# Refining a minibinder against a Sphingomonas NIPSNAP protein, substitution by substitution

The surface covered by the binder, on a NIPSNAP domain-containing protein from Sphingomonas, spanned a helical region, a loop and the neighboring strands. It offered aromatic side chains, small alanines and several charged groups, many of them positive. The binder was a 79-residue minibinder.

Target sequence: MAQAQTQTSAPAPALDPRTAVYELRIYYPAPGKLSALNARFREHTLKLFAKHGMHNVAYWNEQPTGEAPEGRVVYVLAYPSRQARDASWKAFGEDPEWRAVAASSEAAGKLVTKVDSVFMTLADYSPRITLPR

Starting binder: VKFKKKEIKSQEEGDAFVEKIKNGEAKKAFEKYGLSEKDLAAFLAYLSWFLVESNEPVPMSEVEKQMDSYIAEAVAAKQ

The predicted pose of the binder on its target:
Amino acid sequence: MAQAQTQTSAPAPALDPRTAVYELRIYYPAPGKLSALNARFREHTLKLFAKHGMHNVAYWNEQPTGEAPEGRVVYVLAYPSRQARDASWKAFGEDPEWRAVAASSEAAGKLVTKVDSVFMTLADYSPRITLPR
Amino acid sequence: VKFKKKEIKSQEEGDAFVEKIKNGEAKKAFEKYGLSEKDLAAFLAYLSWFLVESNEPVPMSEVEKQMDSYIAEAVAAKQ
């Protein structure tokens, strides 16, 4: 079990990339909110995900197209299992630090209007993925 | 706190619900526990985030749990 002390964050047990459950998430920014959404991810969300055992794989900004001039934010998280994912999301959402961030960042309106989610496992032919703690 | 609605089935319903309770049930509940309008606004912003994140449909029992938990934490933080 990882240590839960205030000293440097105790590392969570290593996650095996071959058995992990991955979640592709697509955030649709509210009009004019892409910069604020990216700032929230950069400054708060990734750290809080890691705190709750939600492993940051990668984050992308969608390149604009003629039909979608404001890009979406696309990212992948990894978890030990679907049960662990649900527990982590519950703990994350109930974290007072996250509640304060959500409230302050959205005080002038929501940053995100829609979330798409796809659960995946690594294909056996895939190159290796390095999973952060 | 209990609400008559059974569930929130869409983002549009969620937005309408948040706006409705801002001057109704949520406001009354926060006033009952001595919580400020700033506390109420913070909760409503969080609830809006929670509803977007939870996807449809969201049982009202879950919304009630979120509100009760938030109020309890807010009351404890002011002690």

The binder's helix 2 lay across this surface, helix 3 approached target R99, and helix 1 reached target K110. All structures and outcomes here were computed, and none was checked by experiment.

Each step altered the current lead, initially the starting binder, and was compared with it. Substitutions always refer to the binder.

## 1. S48->D and N55->M

S48, in helix 2, had no stable contact, and N55, in a loop, only brushed target V115. In terms of predicted binding, the pair made the binder superior to the starting design, and it became the current lead.

D48 packed against target K110, while M55 lay along target V115, D116 and S117. An acid beside a lysine and a flexible, nonpolar chain against a strand were both plausible gains, but their contributions could not be separated.

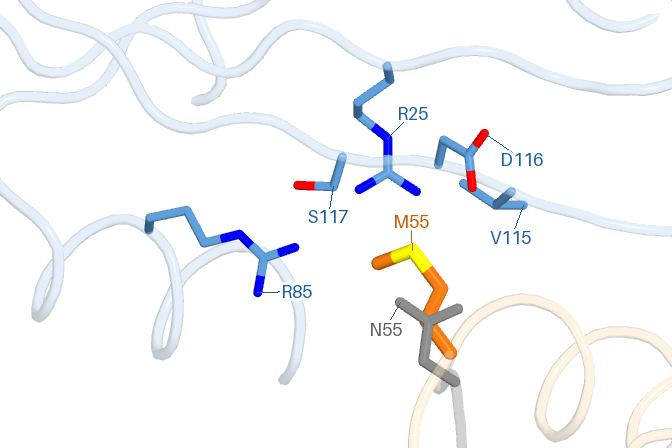
N55->M beside target V115, D116 and S117, with the old side chain in gray, the new one in orange and target residues in blue. The close-ups each come from a single predicted structure, whose polar contacts are dashed; only those that persist from model to model count as bonds in the text.

## 2. A42->L, A45->G and Y70->F

In helix 2, A42 grazed target A103 and A45 packed against it. Y70, in helix 3, lightly touched target R99. In silico, the variant's affinity improved over the current lead, and all three substitutions were carried forward.

L42 covered target A103 and S104, G45 skimmed A102, A103, E106 and A107, and F70 grazed R99 and A103. Binder Y46 also reached target A103, although binder S69 lost its hydrogen bond to target R99. Glycine may have let the helices sit closely while leucine filled space alongside.

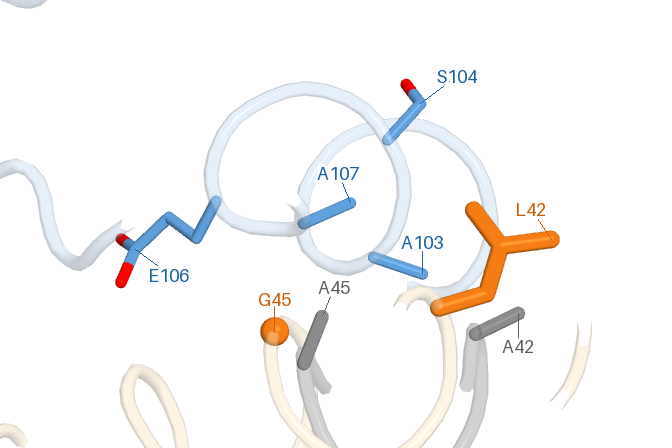
A45->G and A42->L near target A103, S104, E106 and A107.

## 3. L42->I and Y46->A

L42 rested on target A103 and S104. Y46, a helical turn away, hydrogen-bonded to the target's G93 backbone and to R99, and packed on R99 and A103. Following these substitutions, the target was predicted to be bound far worse than by the current lead.

I42 touched target R99 and A103, while A46 kept only packing on R99. Losing tyrosine's ring and hydrogen bonds was a likely cause, though the branched isoleucine may have contributed.

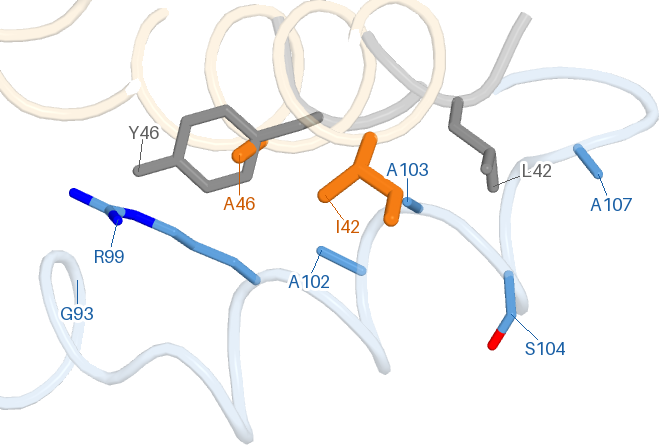
L42->I and Y46->A among target G93, R99, A103 and S104.

## 4. L42->F and Y46->M

Here the leucine on target A103 and S104 became aromatic, and the tyrosine spanning target G93, R99 and A103 became methionine. In the model, this combination seemed to hurt binding, and the current lead stayed.

F42 extended its packing to target A107, but M46 held only A103. The added nonpolar contact apparently could not replace tyrosine's hydrogen bonds.

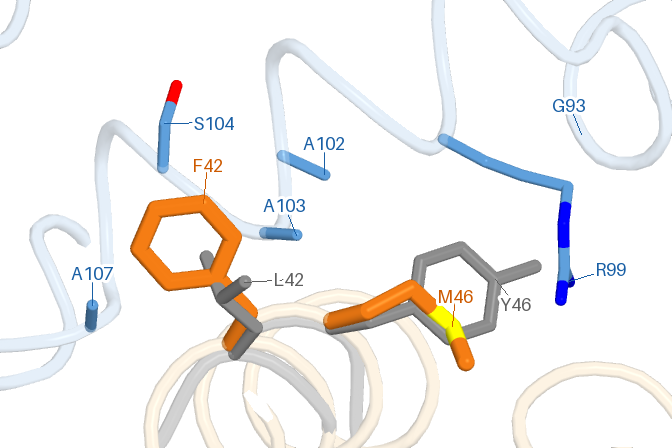
Y46->M and L42->F near target G93, R99, A103 and A107.

## 5. L42->M and Y46->N

The same positions, facing target A103 and S104 and target G93, R99 and A103 respectively, received a flexible chain and a short amide. With these, the binder's expected engagement with the target was severely impaired.

M42 kept leucine's partners. N46 packed on target R99 and A103 and hydrogen-bonded to the R99 backbone, but missed G93, and binder Q66 lost its bond to R99. A polar group without tyrosine's reach was probably insufficient.

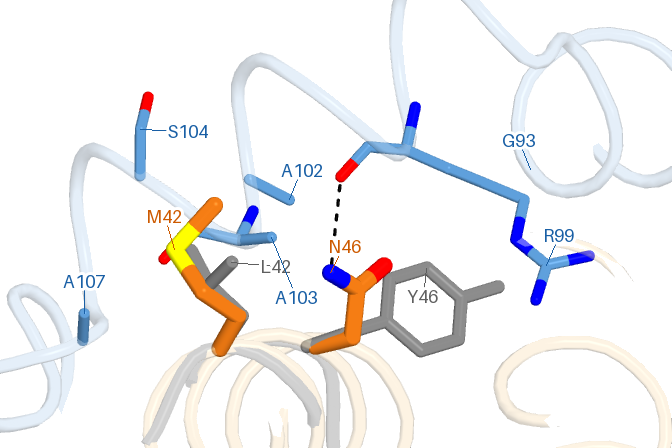
Y46->N and L42->M near target G93, R99, A103 and S104.

## 6. Y46->E, V52->I and E53->T

Besides Y46, with its bonds to target G93 and R99, this step changed the far end of helix 2. V52 packed on target V112, T113 and K114. E53 formed a salt bridge with target R25, hydrogen-bonded to Y27 and packed on W89. As a predicted binder, the variant was far inferior to the current lead.

It could not be placed reliably on the target, so its contacts were unknown. Removing an aromatic ring and a salt bridge together may have been too costly.

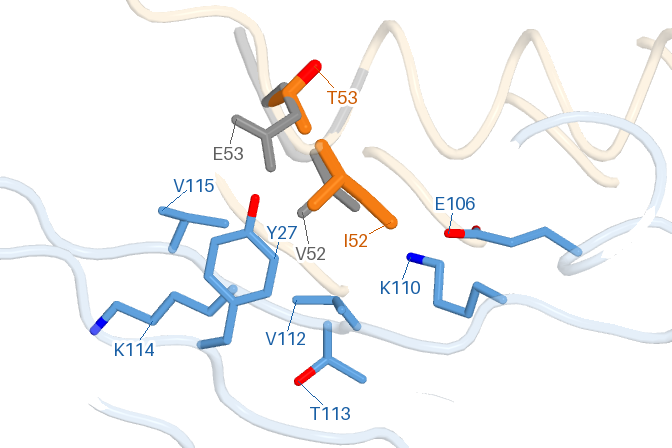
V52->I and E53->T, overlaid on the earlier design's pose, near target Y27, V112, T113 and K114.

## 7. G45->S and E53->Q

G45 skimmed the target around A103 and E106, while E53 paired with target R25 and contacted Y27 and W89. The variant's computed affinity declined sharply relative to the current lead.

S45 packed on target A103 and E106 and hydrogen-bonded to the E106 backbone. Q53 hydrogen-bonded to target R25 and Y27, but a neutral amide cannot form a salt bridge. Either lost charge or crowding at position 45 could have been responsible.

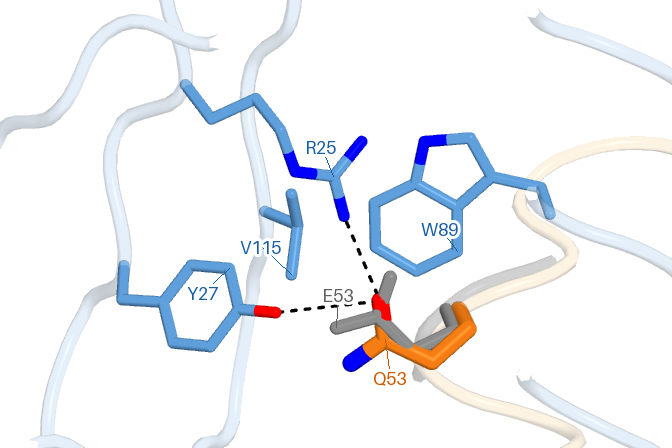
E53->Q beside target R25, Y27 and W89.

## 8. G45->S

This step isolated the serine, replacing the glycine that lightly touched target A102, A103, E106 and A107. After this single substitution, modelled binding was much weaker than for the current lead.

S45 again packed on target A103 and E106 and bonded to the E106 backbone, while binder L42 lost target S104. The side chain may have wedged the helices apart. Since serine alone did so much harm, step 7 revealed little about E53->Q.

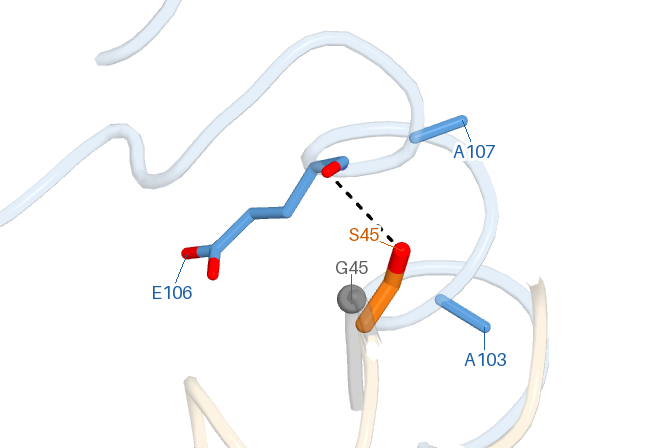
G45->S facing target A103, E106 and A107.

## 9. A41->D

A41, in helix 2, made only glancing contact with target A107. Computationally, aspartate seemed not to matter for binding, and the current lead kept its alanine.

D41 likewise just brushed target A107. This position probably lay at the rim, where a charge could remain in water.

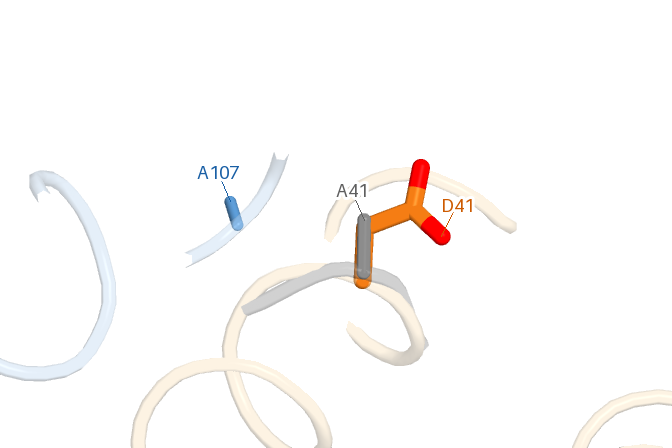
A41->D next to target A107.

## 10. G45->N

The glycine lying over target A103 and E106 was exchanged for asparagine. With this amide, the binder's predicted engagement was impaired relative to the current lead.

N45 packed on target A103 and E106 and hydrogen-bonded to the A103 backbone. Meanwhile, binder L42 lost target S104 and binder Y46 lost A103. As with serine, new contacts apparently came at the neighbors' expense, though the contacts did not explain why the larger asparagine cost less.

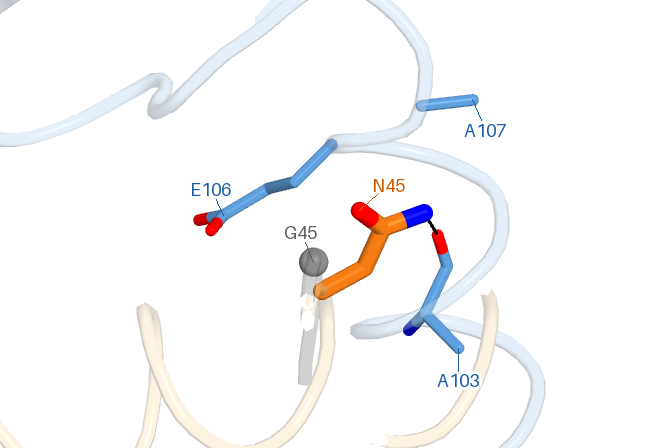
G45->N facing target A103, E106 and A107.

## 11. D15->E

D15, in helix 1, formed a salt bridge with target K110. Lengthening it to glutamate presumably made the binder inferior to the current lead, according to the model.

E15 had no persistent target contact, and new contacts by binder Y46, S69 and F70 did not compensate. The charge was unchanged, so the salt bridge probably depended on aspartate's shorter geometry.

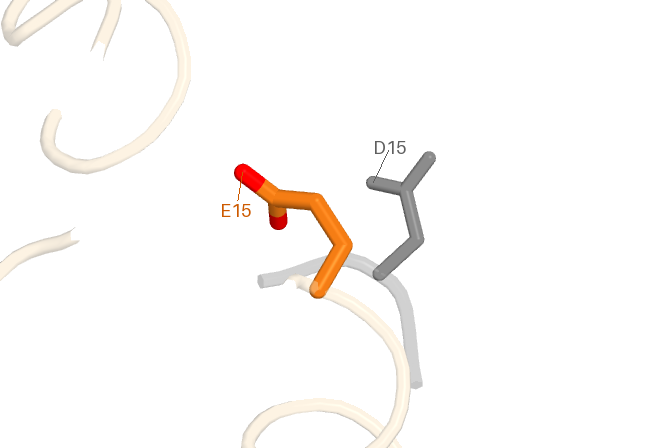
D15->E, with the old binder overlaid on the new pose and no target residue close enough to be drawn.

## 12. G45->D and E73->Q

G45 sat close to target A103 and E106, and E73, in helix 3, formed a salt bridge with target R99. In silico, the variant's affinity fell far below that of the current lead.

No dependable pose emerged. Aspartate would have put bulk and negative charge near target E106, while glutamine removed a countercharge for R99. Either could have mattered.

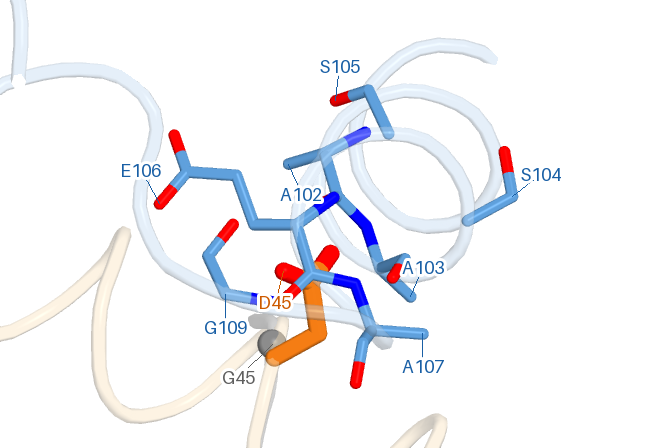
G45->D, overlaid on the earlier design's pose, near target A103, E106 and A107.

## 13. W49->F and F70->V

W49, in the middle of helix 2, packed on target F92, G93, W98 and A102. F70 grazed target R99 and A103. Following both substitutions, the target was expected to be bound far worse than by the current lead.

The predicted placement was uncertain. Phenylalanine may have underfilled tryptophan's aromatic site, although valine also removed bulk from helix 3.

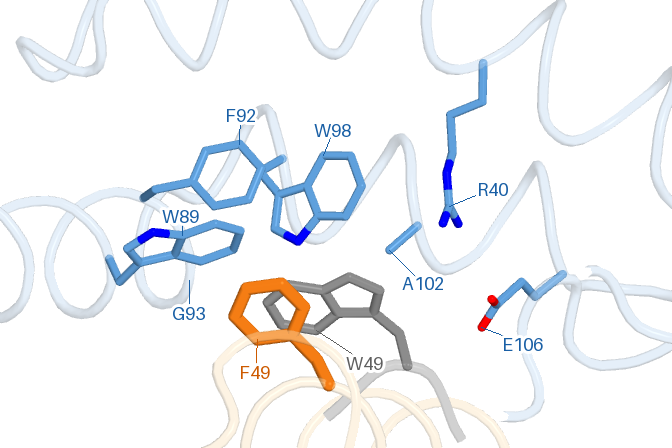
W49->F among target F92, G93, W98 and A102.

## 14. Y46->N, D48->M and M55->E

Y46 bonded to target G93 and R99, and D48 packed on target K110. M55 had no stable contact in the current lead. The trio seemed to hurt modelled binding badly.

The variant lacked a trustworthy pose. Y46->N had already accompanied a large decline in step 5, and D48->M removed an acid beside a lysine, but no substitution could be singled out.

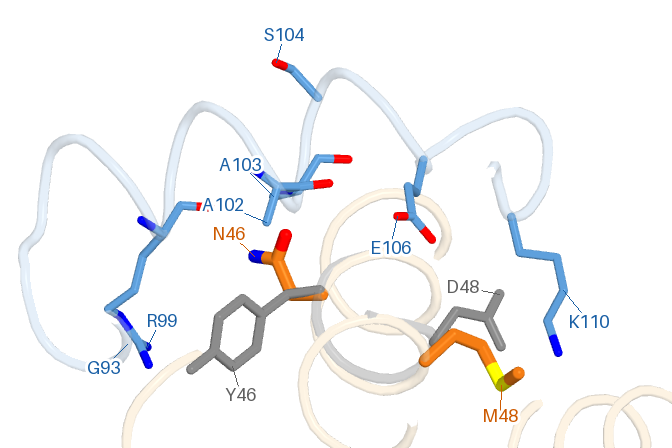
Y46->N and D48->M, overlaid on the earlier design's pose, near target G93, R99 and K110.

## 15. W49->K and E73->W

W49 lay against target F92, G93, W98 and A102, while E73 paired with target R99. Once the binder took on lysine and tryptophan there, its predicted engagement was greatly impaired.

No convincing arrangement was found. A charge in a largely nonpolar site and the removal of a salt bridge were both plausible causes.

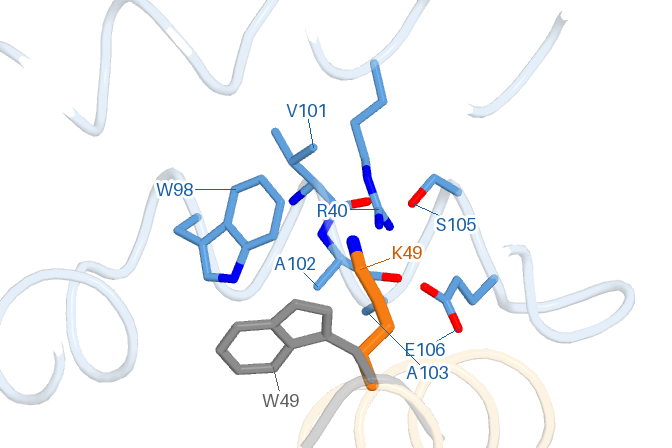
W49->K, overlaid on the earlier design's pose, near target R40, W98, A102 and E106.

## 16. Q11->H, W49->H and V52->Y

Q11, in helix 1, brushed target K110 and T113. W49 occupied the site by target F92 and W98, and V52 packed on target V112, T113 and K114. For binding the target, the computed variant was far inferior to the current lead.

Its pose was too uncertain to assign contacts. Histidine is smaller and more polar than tryptophan, and tyrosine may have crowded the strand that valine rested on.

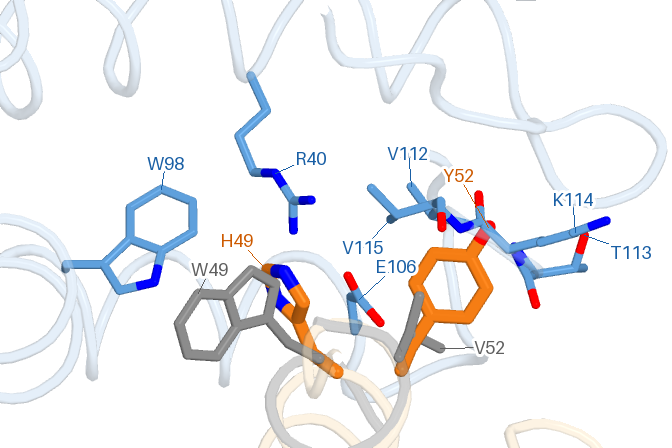
W49->H and V52->Y, overlaid on the earlier design's pose, near target W98, V112, T113 and K114.

## 17. Q66->I

Q66, in helix 3, hydrogen-bonded to target R99. With isoleucine there, computed affinity improved over the current lead, and the substitution was kept.

I66 had no lasting target contact. Instead, binder S69 regained its hydrogen bond to target R99, F70 packed on R99, and A41 packed on target A107. Isoleucine may have acted indirectly by adjusting helix 3. However, the same S69 and F70 contacts appeared in step 11, so they did not fully explain the gain.

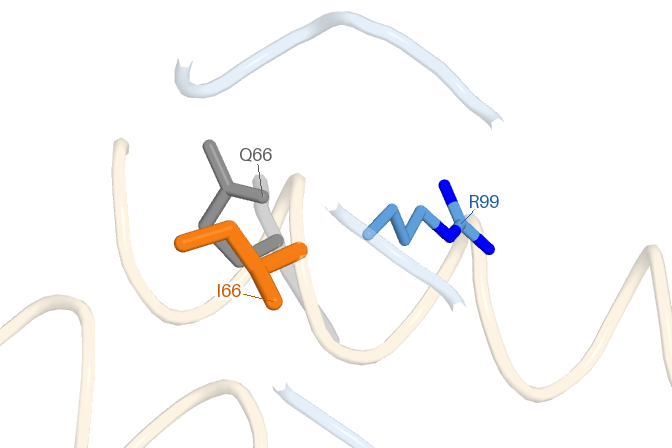
Q66->I near target R99.

## What this target wants from a binder

The best design came from step 17 and carried A42->L, A45->G, S48->D, N55->M, Q66->I and Y70->F. It had a confidently modelled interface and was predicted to bind far better than the start.

Final binder: VKFKKKEIKSQEEGDAFVEKIKNGEAKKAFEKYGLSEKDLALFLGYLDWFLVESMEPVPMSEVEKIMDSFIAEAVAAKQ

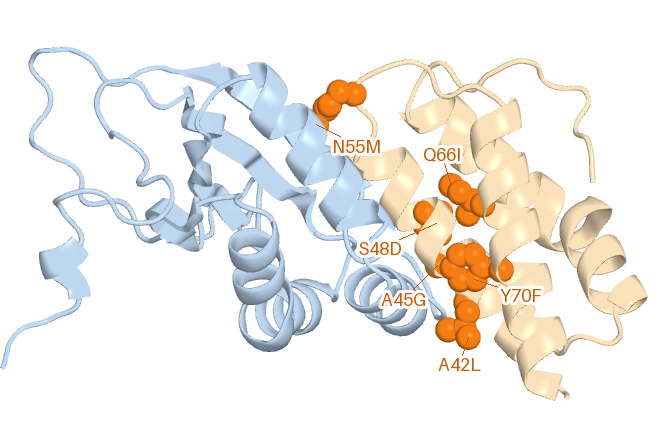
The final complex, with the target in pale blue, the binder in pale orange and side chains that differ from the start as orange spheres.

The predictions favored a close-fitting helix 2 with large aromatics: W49 against target F92 and W98, and Y46 reaching target G93 and R99. Every variant replacing either fared worse, though always with other substitutions present. Position 45 favored glycine, since serine and asparagine each weakened predicted binding despite adding a hydrogen bond. Nonpolar L42 and F70 covered target A103, while V52 and M55 lay along the strand around K114 and V115.

Around this core, the favored design matched acids to the target's positive charges: D15 and D48 at K110, E53 at R25, and E73 at R99. Only D15 was changed in isolation, and even glutamate fell short. Position 41 tolerated an acid, and position 66 favored isoleucine over a hydrogen-bonding glutamine.

The predictions argued against polar side chains at 45, against giving up the aromatics at 46 and 49, and against assuming that an extra hydrogen bond makes a better binder.